The target is a DUF3888 domain-containing protein from Bacillales.

Target sequence: MSFMTGLQSENPKQTVELWILGVENRSGAVQYALLSPSLQRQTKKQFEKRGWNTGQSSPWVENFRITKVEKISDEKIKFTITYDLRSSYKNFGTGQKEITLGKNPATGKRTWFITKIVTKYKEFEGVTPAETVIK

Starting minibinder sequence: MKKKKIKYLSPSSLNFIESLTDRLEDKIEDAEDDDDDDDDDLEELRKMLQNLRQFVKKQKKKAKKIKKERKKKKKQ

Modelled complex:
Amino acid sequence: MSFMTGLQSENPKQTVELWILGVENRSGAVQYALLSPSLQRQTKKQFEKRGWNTGQSSPWVENFRITKVEKISDEKIKFTITYDLRSSYKNFGTGQKEITLGKNPATGKRTWFITKIVTKYKEFEGVTPAETVIK
Amino acid sequence: MKKKKIKYLSPSSLNFIESLTDRLEDKIEDAEDDDDDDDDDLEELRKMLQNLRQFVKKQKKKAKKIKKERKKKKKQ
């Protein structure tokens, strides 16, 4: 009956790593699949407008690193990641995002999904639909 | 605190995203059975599935390439 039995990995780092690779490979579908249901509803039209692709030809993002992990509760964890903003002719500097993950107790077990992504604005940075930009 | 670079999917992460792909495929099949003239919505779901499949294919190719490079180093 349930399709969910084979997927119950509890590794929240896995969710973040998949999201990062989704961004790096410009896959909007991978990014979307990792979002909470609420964030999916909020962002679906924006991903559709992009044809399920994200990113821009220049500058692009690469070399993501997880620099901090904060367990806020048994059901909430926050990752800080940094990355390079690049073009073919220069490095625009280092960007930063904070990715918050949660569990949905009603769905049961161990699926961690992204509930919030906060991006510290960097000049010329393109962001994905699920990101909230701060200065 | 140590910085950790993300390079490629582990085998367990790849299995996880493949399972997400299968789950999306099931949702598309369910939506096709509920034939409500939402062809544009179904087309968007199919685009999403294609995007996921391309991602998985790319990650599998990267993993195969890394395995070949490890084998070459062992022979030296």

All structures and binding outcomes here come from computational prediction, and none has been measured.

The first candidate makes two substitutions in the binder, K to R at position 3 and K to Q at position 47. K3, in the N-terminal loop, lies against target R65 and T67, while K47, in helix 2, grazes target W52. For this pair, the predicted binding verdict is unfavorable, and the starting design remains the running best. Q47 stays marginal, and R3 sits near the like charge of target R65. Repulsion may contribute, though the two substitutions cannot be separated.

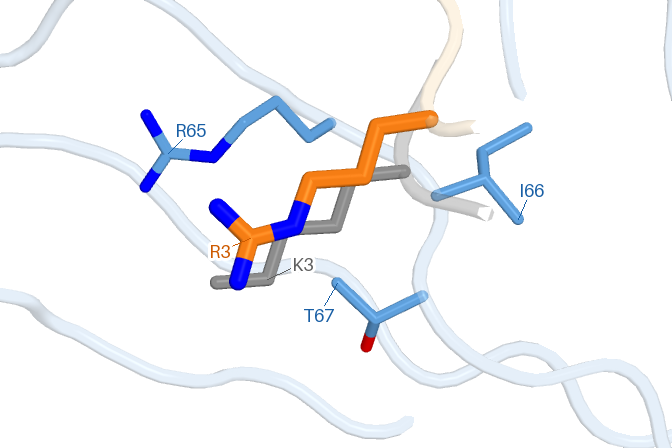
K to R at position 3 beside target R65, I66 and T67, with the old side chain gray, the new one orange and target residues blue. Only one of the repeated predictions is pictured each time, with dashes for its possible hydrogen bonds; the text counts only contacts that most of the models share.

Next comes F to R at position 55, in helix 2, where the ring rests among target L21, N25, S27 and V30. Should the binder carry this substitution, its predicted affinity falls sharply. The model cannot place the binder with confidence, probably because a charged side chain is a poor partner for the nonpolar L21 and V30.

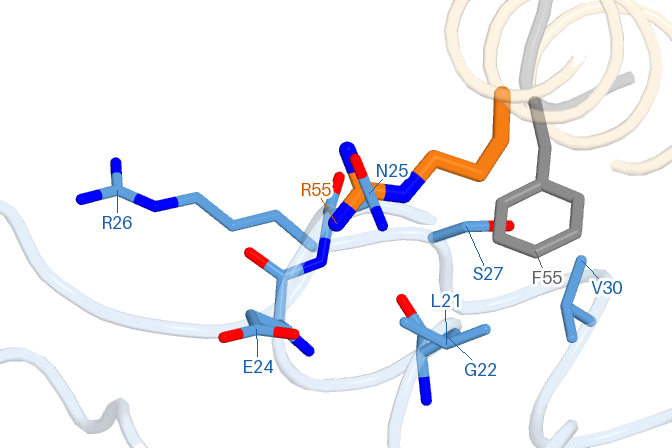
F to R at position 55, overlaid on the earlier pose, near target L21, N25, S27 and V30.

In helix 1, binder F16 contacts target L7 and Q14, and the candidate is F to Y at position 16. Compared with the running best, its predicted binding is better, and Y16 is carried forward. The binder repositions: its L20 meets target G6 and its K62 hydrogen-bonds to target N25, while its S13 leaves target Q14 and its I17 leaves target L18. The tyrosine itself only brushes target G6, so its own contacts do not explain the gain.

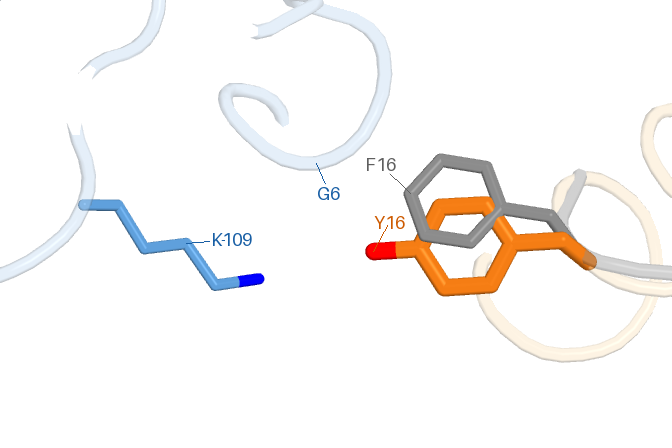
F to Y at position 16, with the old binder overlaid on the new pose, near target G6 and K109.

Back in the loop, binder K5 hydrogen-bonds to target N63. With K to R at position 5, the modelled interaction is about as strong as before, and the running best stands. Arginine lies against target F64 instead, and the bond from binder K62 to target N25 disappears. Neither hydrogen bond seems essential.

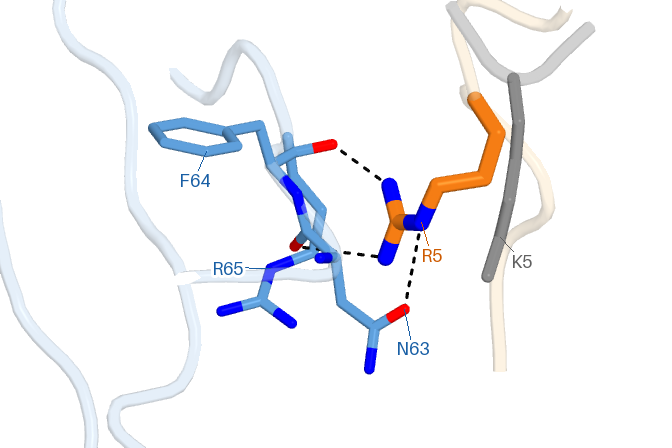
K to R at position 5, near target N63, F64 and R65.

K to E at position 5 reverses the charge of that same partner of target N63. Here the predicted verdict is neutral, so lysine stays. Glutamate finds no lasting contact, and the K62 bond is again lost. Indifference to charge suggests that this position contributes little.

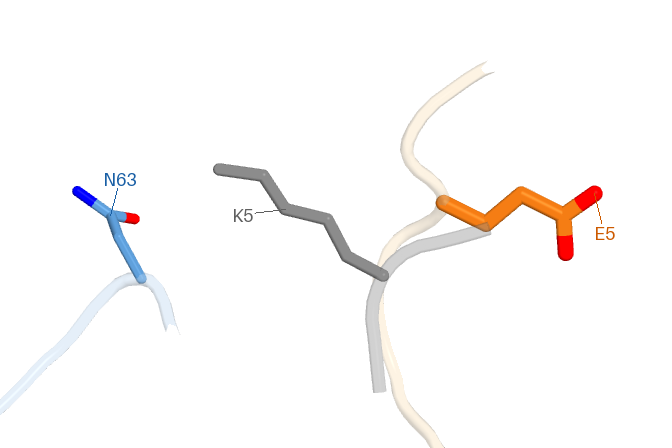
K to E at position 5, near target N63.

Further along the loop, binder L9 rests on target L18 and L21. Should the binder carry L to I at position 9, its affinity is predicted to rise, and this becomes the running best. Isoleucine touches the same two leucines, but the binder settles differently. In helix 1, S12 hydrogen-bonds to target Q14, S13 meets target L18 and Y16 closes onto target G6, which L20 leaves. The β-branched side chain may help by adjusting how the start of the helix sits.

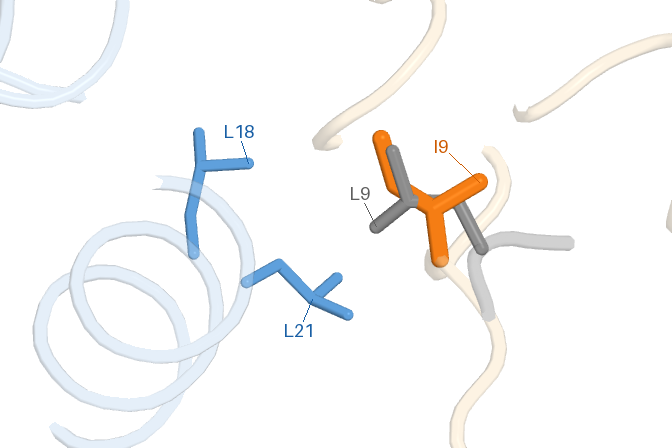
L to I at position 9, beside target L18 and L21.

The next candidate is L to Y at position 24, where helix 1 leans on target F3. Against the running best, its computed binding is far worse. Y24 merely skims target M4. Binder S13 gains a hydrogen bond to target Q14, but Y16 loses its bonds to the backbone of target G6 and A33, and I17 comes off target V30. The larger ring probably disturbs the seating of the helix.

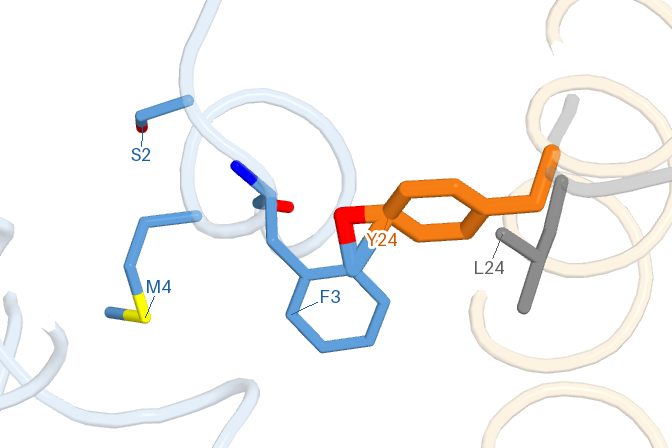
L to Y at position 24, near target S2, F3 and M4.

S to V at position 13 comes together with K to A at position 62. Binder S13 sits against target L18, and K62, in helix 2, just reaches target N25. With both substitutions, the predicted interaction is badly undermined. Neither new residue keeps a contact. Binder I17 moves from target L18 to L7, and the hydrogen bonds from S12 to target Q14 and from Y16 to target A33 are lost. Valine may fit poorly where serine sat, but neither substitution is tested alone.

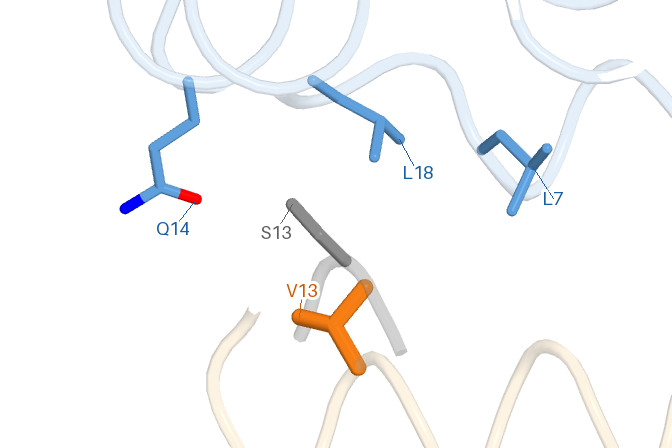
S to V at position 13, near target L7, Q14 and L18.

Another pair is E to Q at position 44 and K to R at position 62. Binder E44, in helix 2, hydrogen-bonds to target W52 and lies against the like-charged target E48, while K62 is at the edge of target N25. The predicted verdict is favorable, and both substitutions join the running best. Q44 keeps both contacts without the negative charge, and R62 has no persistent partner. Relief of repulsion is a plausible reason, although the gain belongs to the pair.

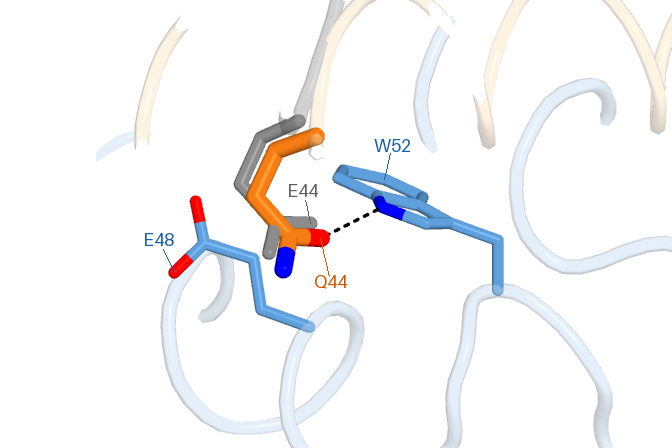
E to Q at position 44, beside target E48 and W52.

Binder L52, in helix 2, covers target A29 and V30. Should the binder carry L to F at position 52, its predicted affinity holds roughly steady, so leucine stays. The ring keeps both contacts and also reaches target M4 and A33. There seems to be room here, but little reward for filling it.

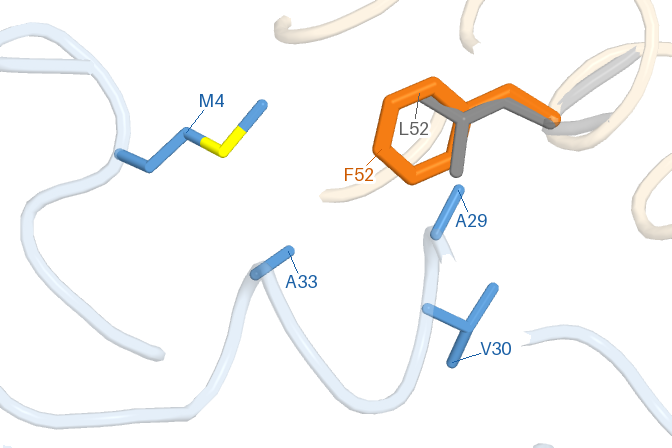
L to F at position 52, among target M4, A29, V30 and A33.

I to L at position 9 restores the original residue where the binder meets target L18 and L21. Set against the running best, this variant is predicted to bind far worse. Both leucines are still contacted, yet binder S12 loses target Q14, S13 loses target L18 and Y16 loses target L7. This largely undoes the earlier rearrangement, supporting the idea that isoleucine acts through the placement of helix 1.

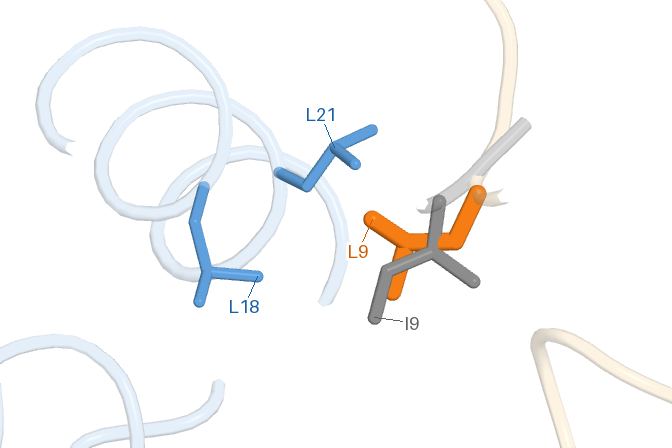
I to L at position 9, beside target L18 and L21.

The following candidate is Q to Y at position 44, replacing the glutamine that touches target E48 and hydrogen-bonds to target W52. With this substitution, the modelled interaction is weakened. Tyrosine spreads over target M1, K44, E48 and W52 but gives up the hydrogen bond, and binder Y16 loses its packing against target A33. The extra surface apparently does not repay those losses.

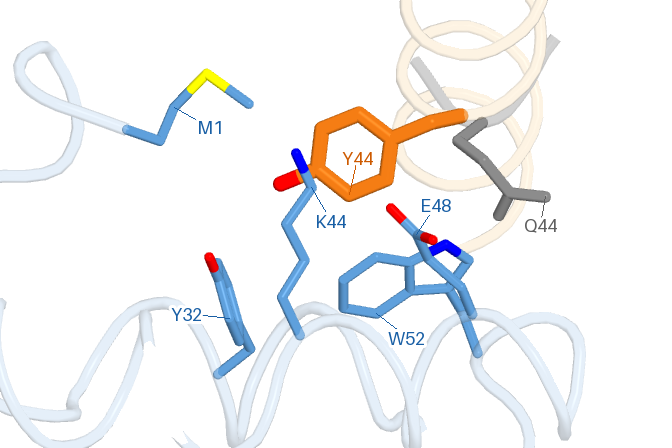
Q to Y at position 44, among target M1, Y32, K44, E48 and W52.

I to V at position 6 is paired with S to A at position 12. Binder I6, in the loop, by now only grazes target E24, while S12 hydrogen-bonds to target Q14. The predicted verdict is neutral, and neither substitution is kept. V6 has no stable contact, and A12 lightly touches target L7, Q8 and Q14. The serine's hydrogen bond therefore looks dispensable, perhaps more a sign of a well-seated helix than its cause.

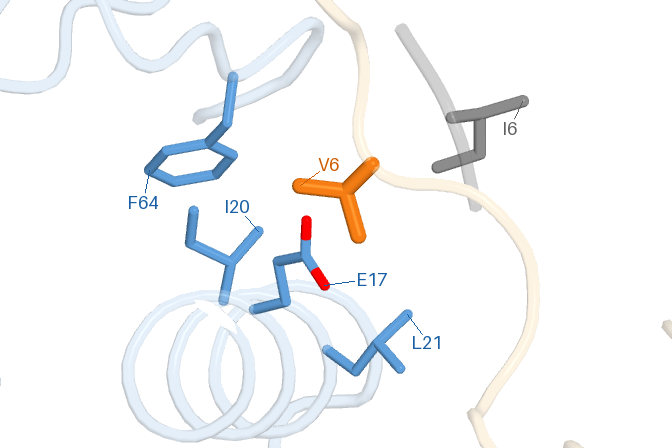
I to V at position 6, with the old binder overlaid on the new pose, near target E17, I20, L21 and F64.

Then come K to Q at position 5 and T to I at position 21. Binder K5 is in glancing contact with target N63 and F64, and T21, in helix 1, has no regular partner. Should the binder carry both, its affinity is expected to stay about level, leaving the running best unchanged. Neither new side chain engages the target, consistent with both lying outside the working interface.

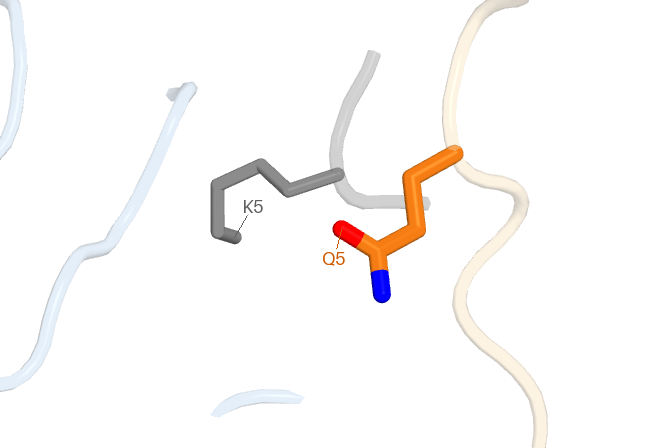
K to Q at position 5, with the old binder overlaid on the new pose and no target residue near enough to draw.

In helix 2, binder N51 nestles against target S27, A29 and W52, hydrogen-bonding to S27, N53 and the backbone of A29 and W52. The candidate is N to Q at position 51. Relative to the running best, its predicted binding is far worse. Glutamine keeps all those partners and even adds a bond to the backbone of target G28. Across the interface, however, binder Y16 loses target A33 and I17 loses target L18. The extra methylene may satisfy the local network at the cost of unseating helix 1.

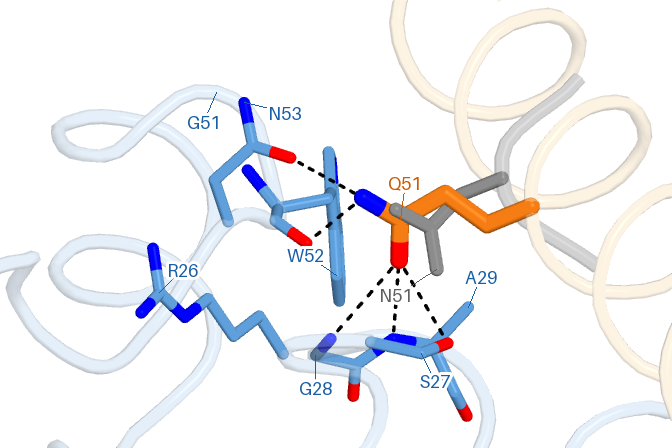
N to Q at position 51, near target S27, G28, A29, W52 and N53.

F to K at position 55 replaces a ring that now contacts target L18 as well as L21, N25, S27 and V30. With lysine there, the predicted interaction is severely undermined. As with arginine, no reliable binding arrangement emerges, which again suggests that this patch needs a hydrophobic partner.

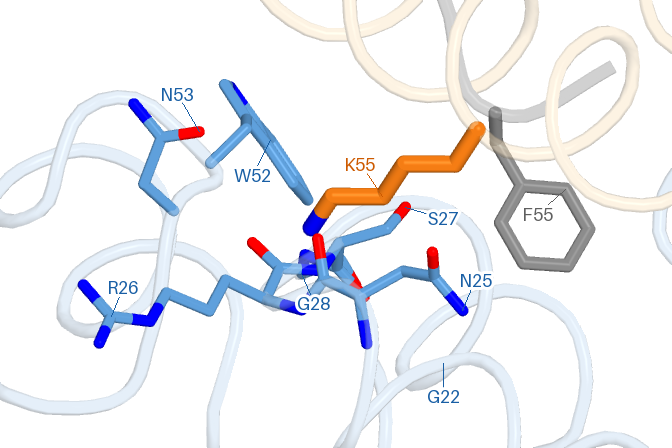
F to K at position 55, overlaid on the earlier pose, near target G22, N25, S27 and W52.

Binder I17, in helix 1, bridges target L18 and V30. For I to D at position 17, the predicted verdict is strongly unfavorable. Aspartate holds no contact and the binder moves, taking I9 and S13 off target L18 and S12 off target Q14. Burying a carboxylate between two aliphatic side chains is probably too costly.

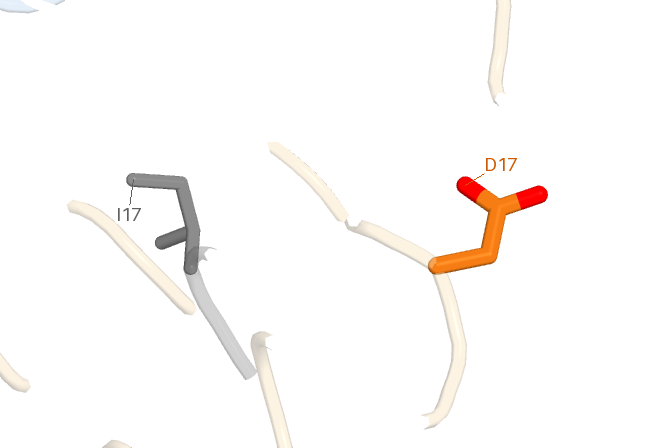
I to D at position 17, with the old binder overlaid on the new pose and no target residue close enough to show.

L to A at position 52 trims the side chain covering target A29 and V30. Should the binder carry it, predicted affinity remains about the same, and leucine is retained. Alanine scarcely reaches target A29, but binder L20 now contacts target A29 and A33, and Y16 meets target M4. These neighbors may compensate, and with phenylalanine also tolerated, size seems to matter little here.

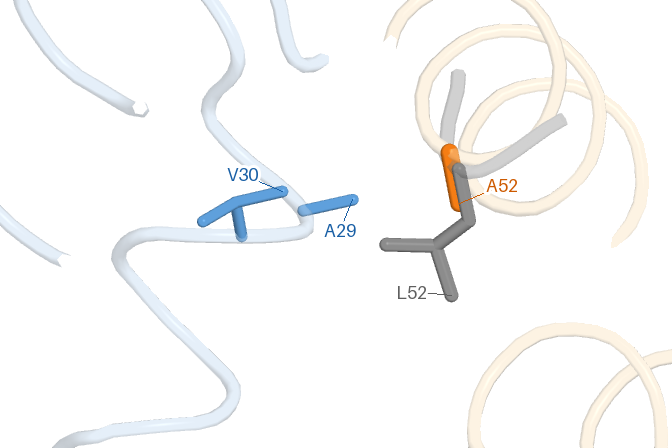
L to A at position 52, beside target A29 and V30.

The overall best design carries L to I at position 9, F to Y at position 16, E to Q at position 44 and K to R at position 62. It is predicted to bind far better than the starting design, with a confidently modelled interface.

Final sequence: MKKKKIKYISPSSLNYIESLTDRLEDKIEDAEDDDDDDDDDLEQLRKMLQNLRQFVKKQKKRAKKIKKERKKKKKQ

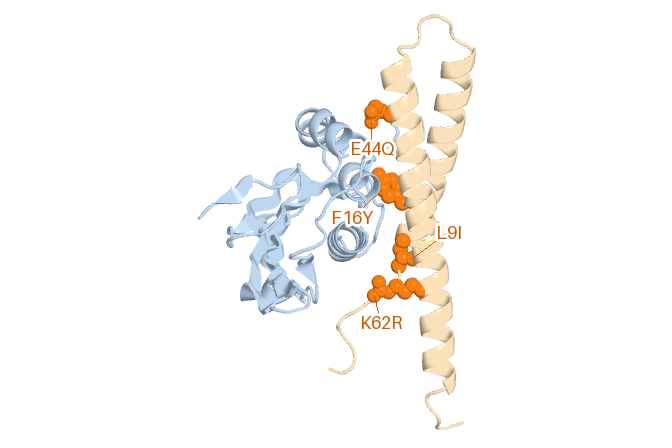
The final complex, with the target pale blue, the binder pale orange and the side chains that differ from the start as orange spheres.

Against this target, the predictions favor hydrophobic cover for L18, L21 and V30, supplied by binder I9, I17 and F55. Position 9 prefers isoleucine to leucine, and the charged residues tried at 17 and 55 are heavily penalized. Tyrosine is favored at binder position 16, where it ends up against target G6, L7, A33 and L34, hydrogen-bonded to the backbone of G6 and A33. Beside target F3, binder position 24 does better with leucine than with tyrosine.

On the polar side, the predictions favor the short asparagine at binder position 51, facing target S27, A29, W52 and N53. Glutamine appears to suit position 44, bonding to target W52 without bringing a negative charge to E48. Binder positions 5 and 52 are permissive, and 6, 12 and 21 tolerate the paired substitutions tried. The main things to avoid are charge on the hydrophobic patch and longer side chains that gain local contacts while loosening the hold of helix 1.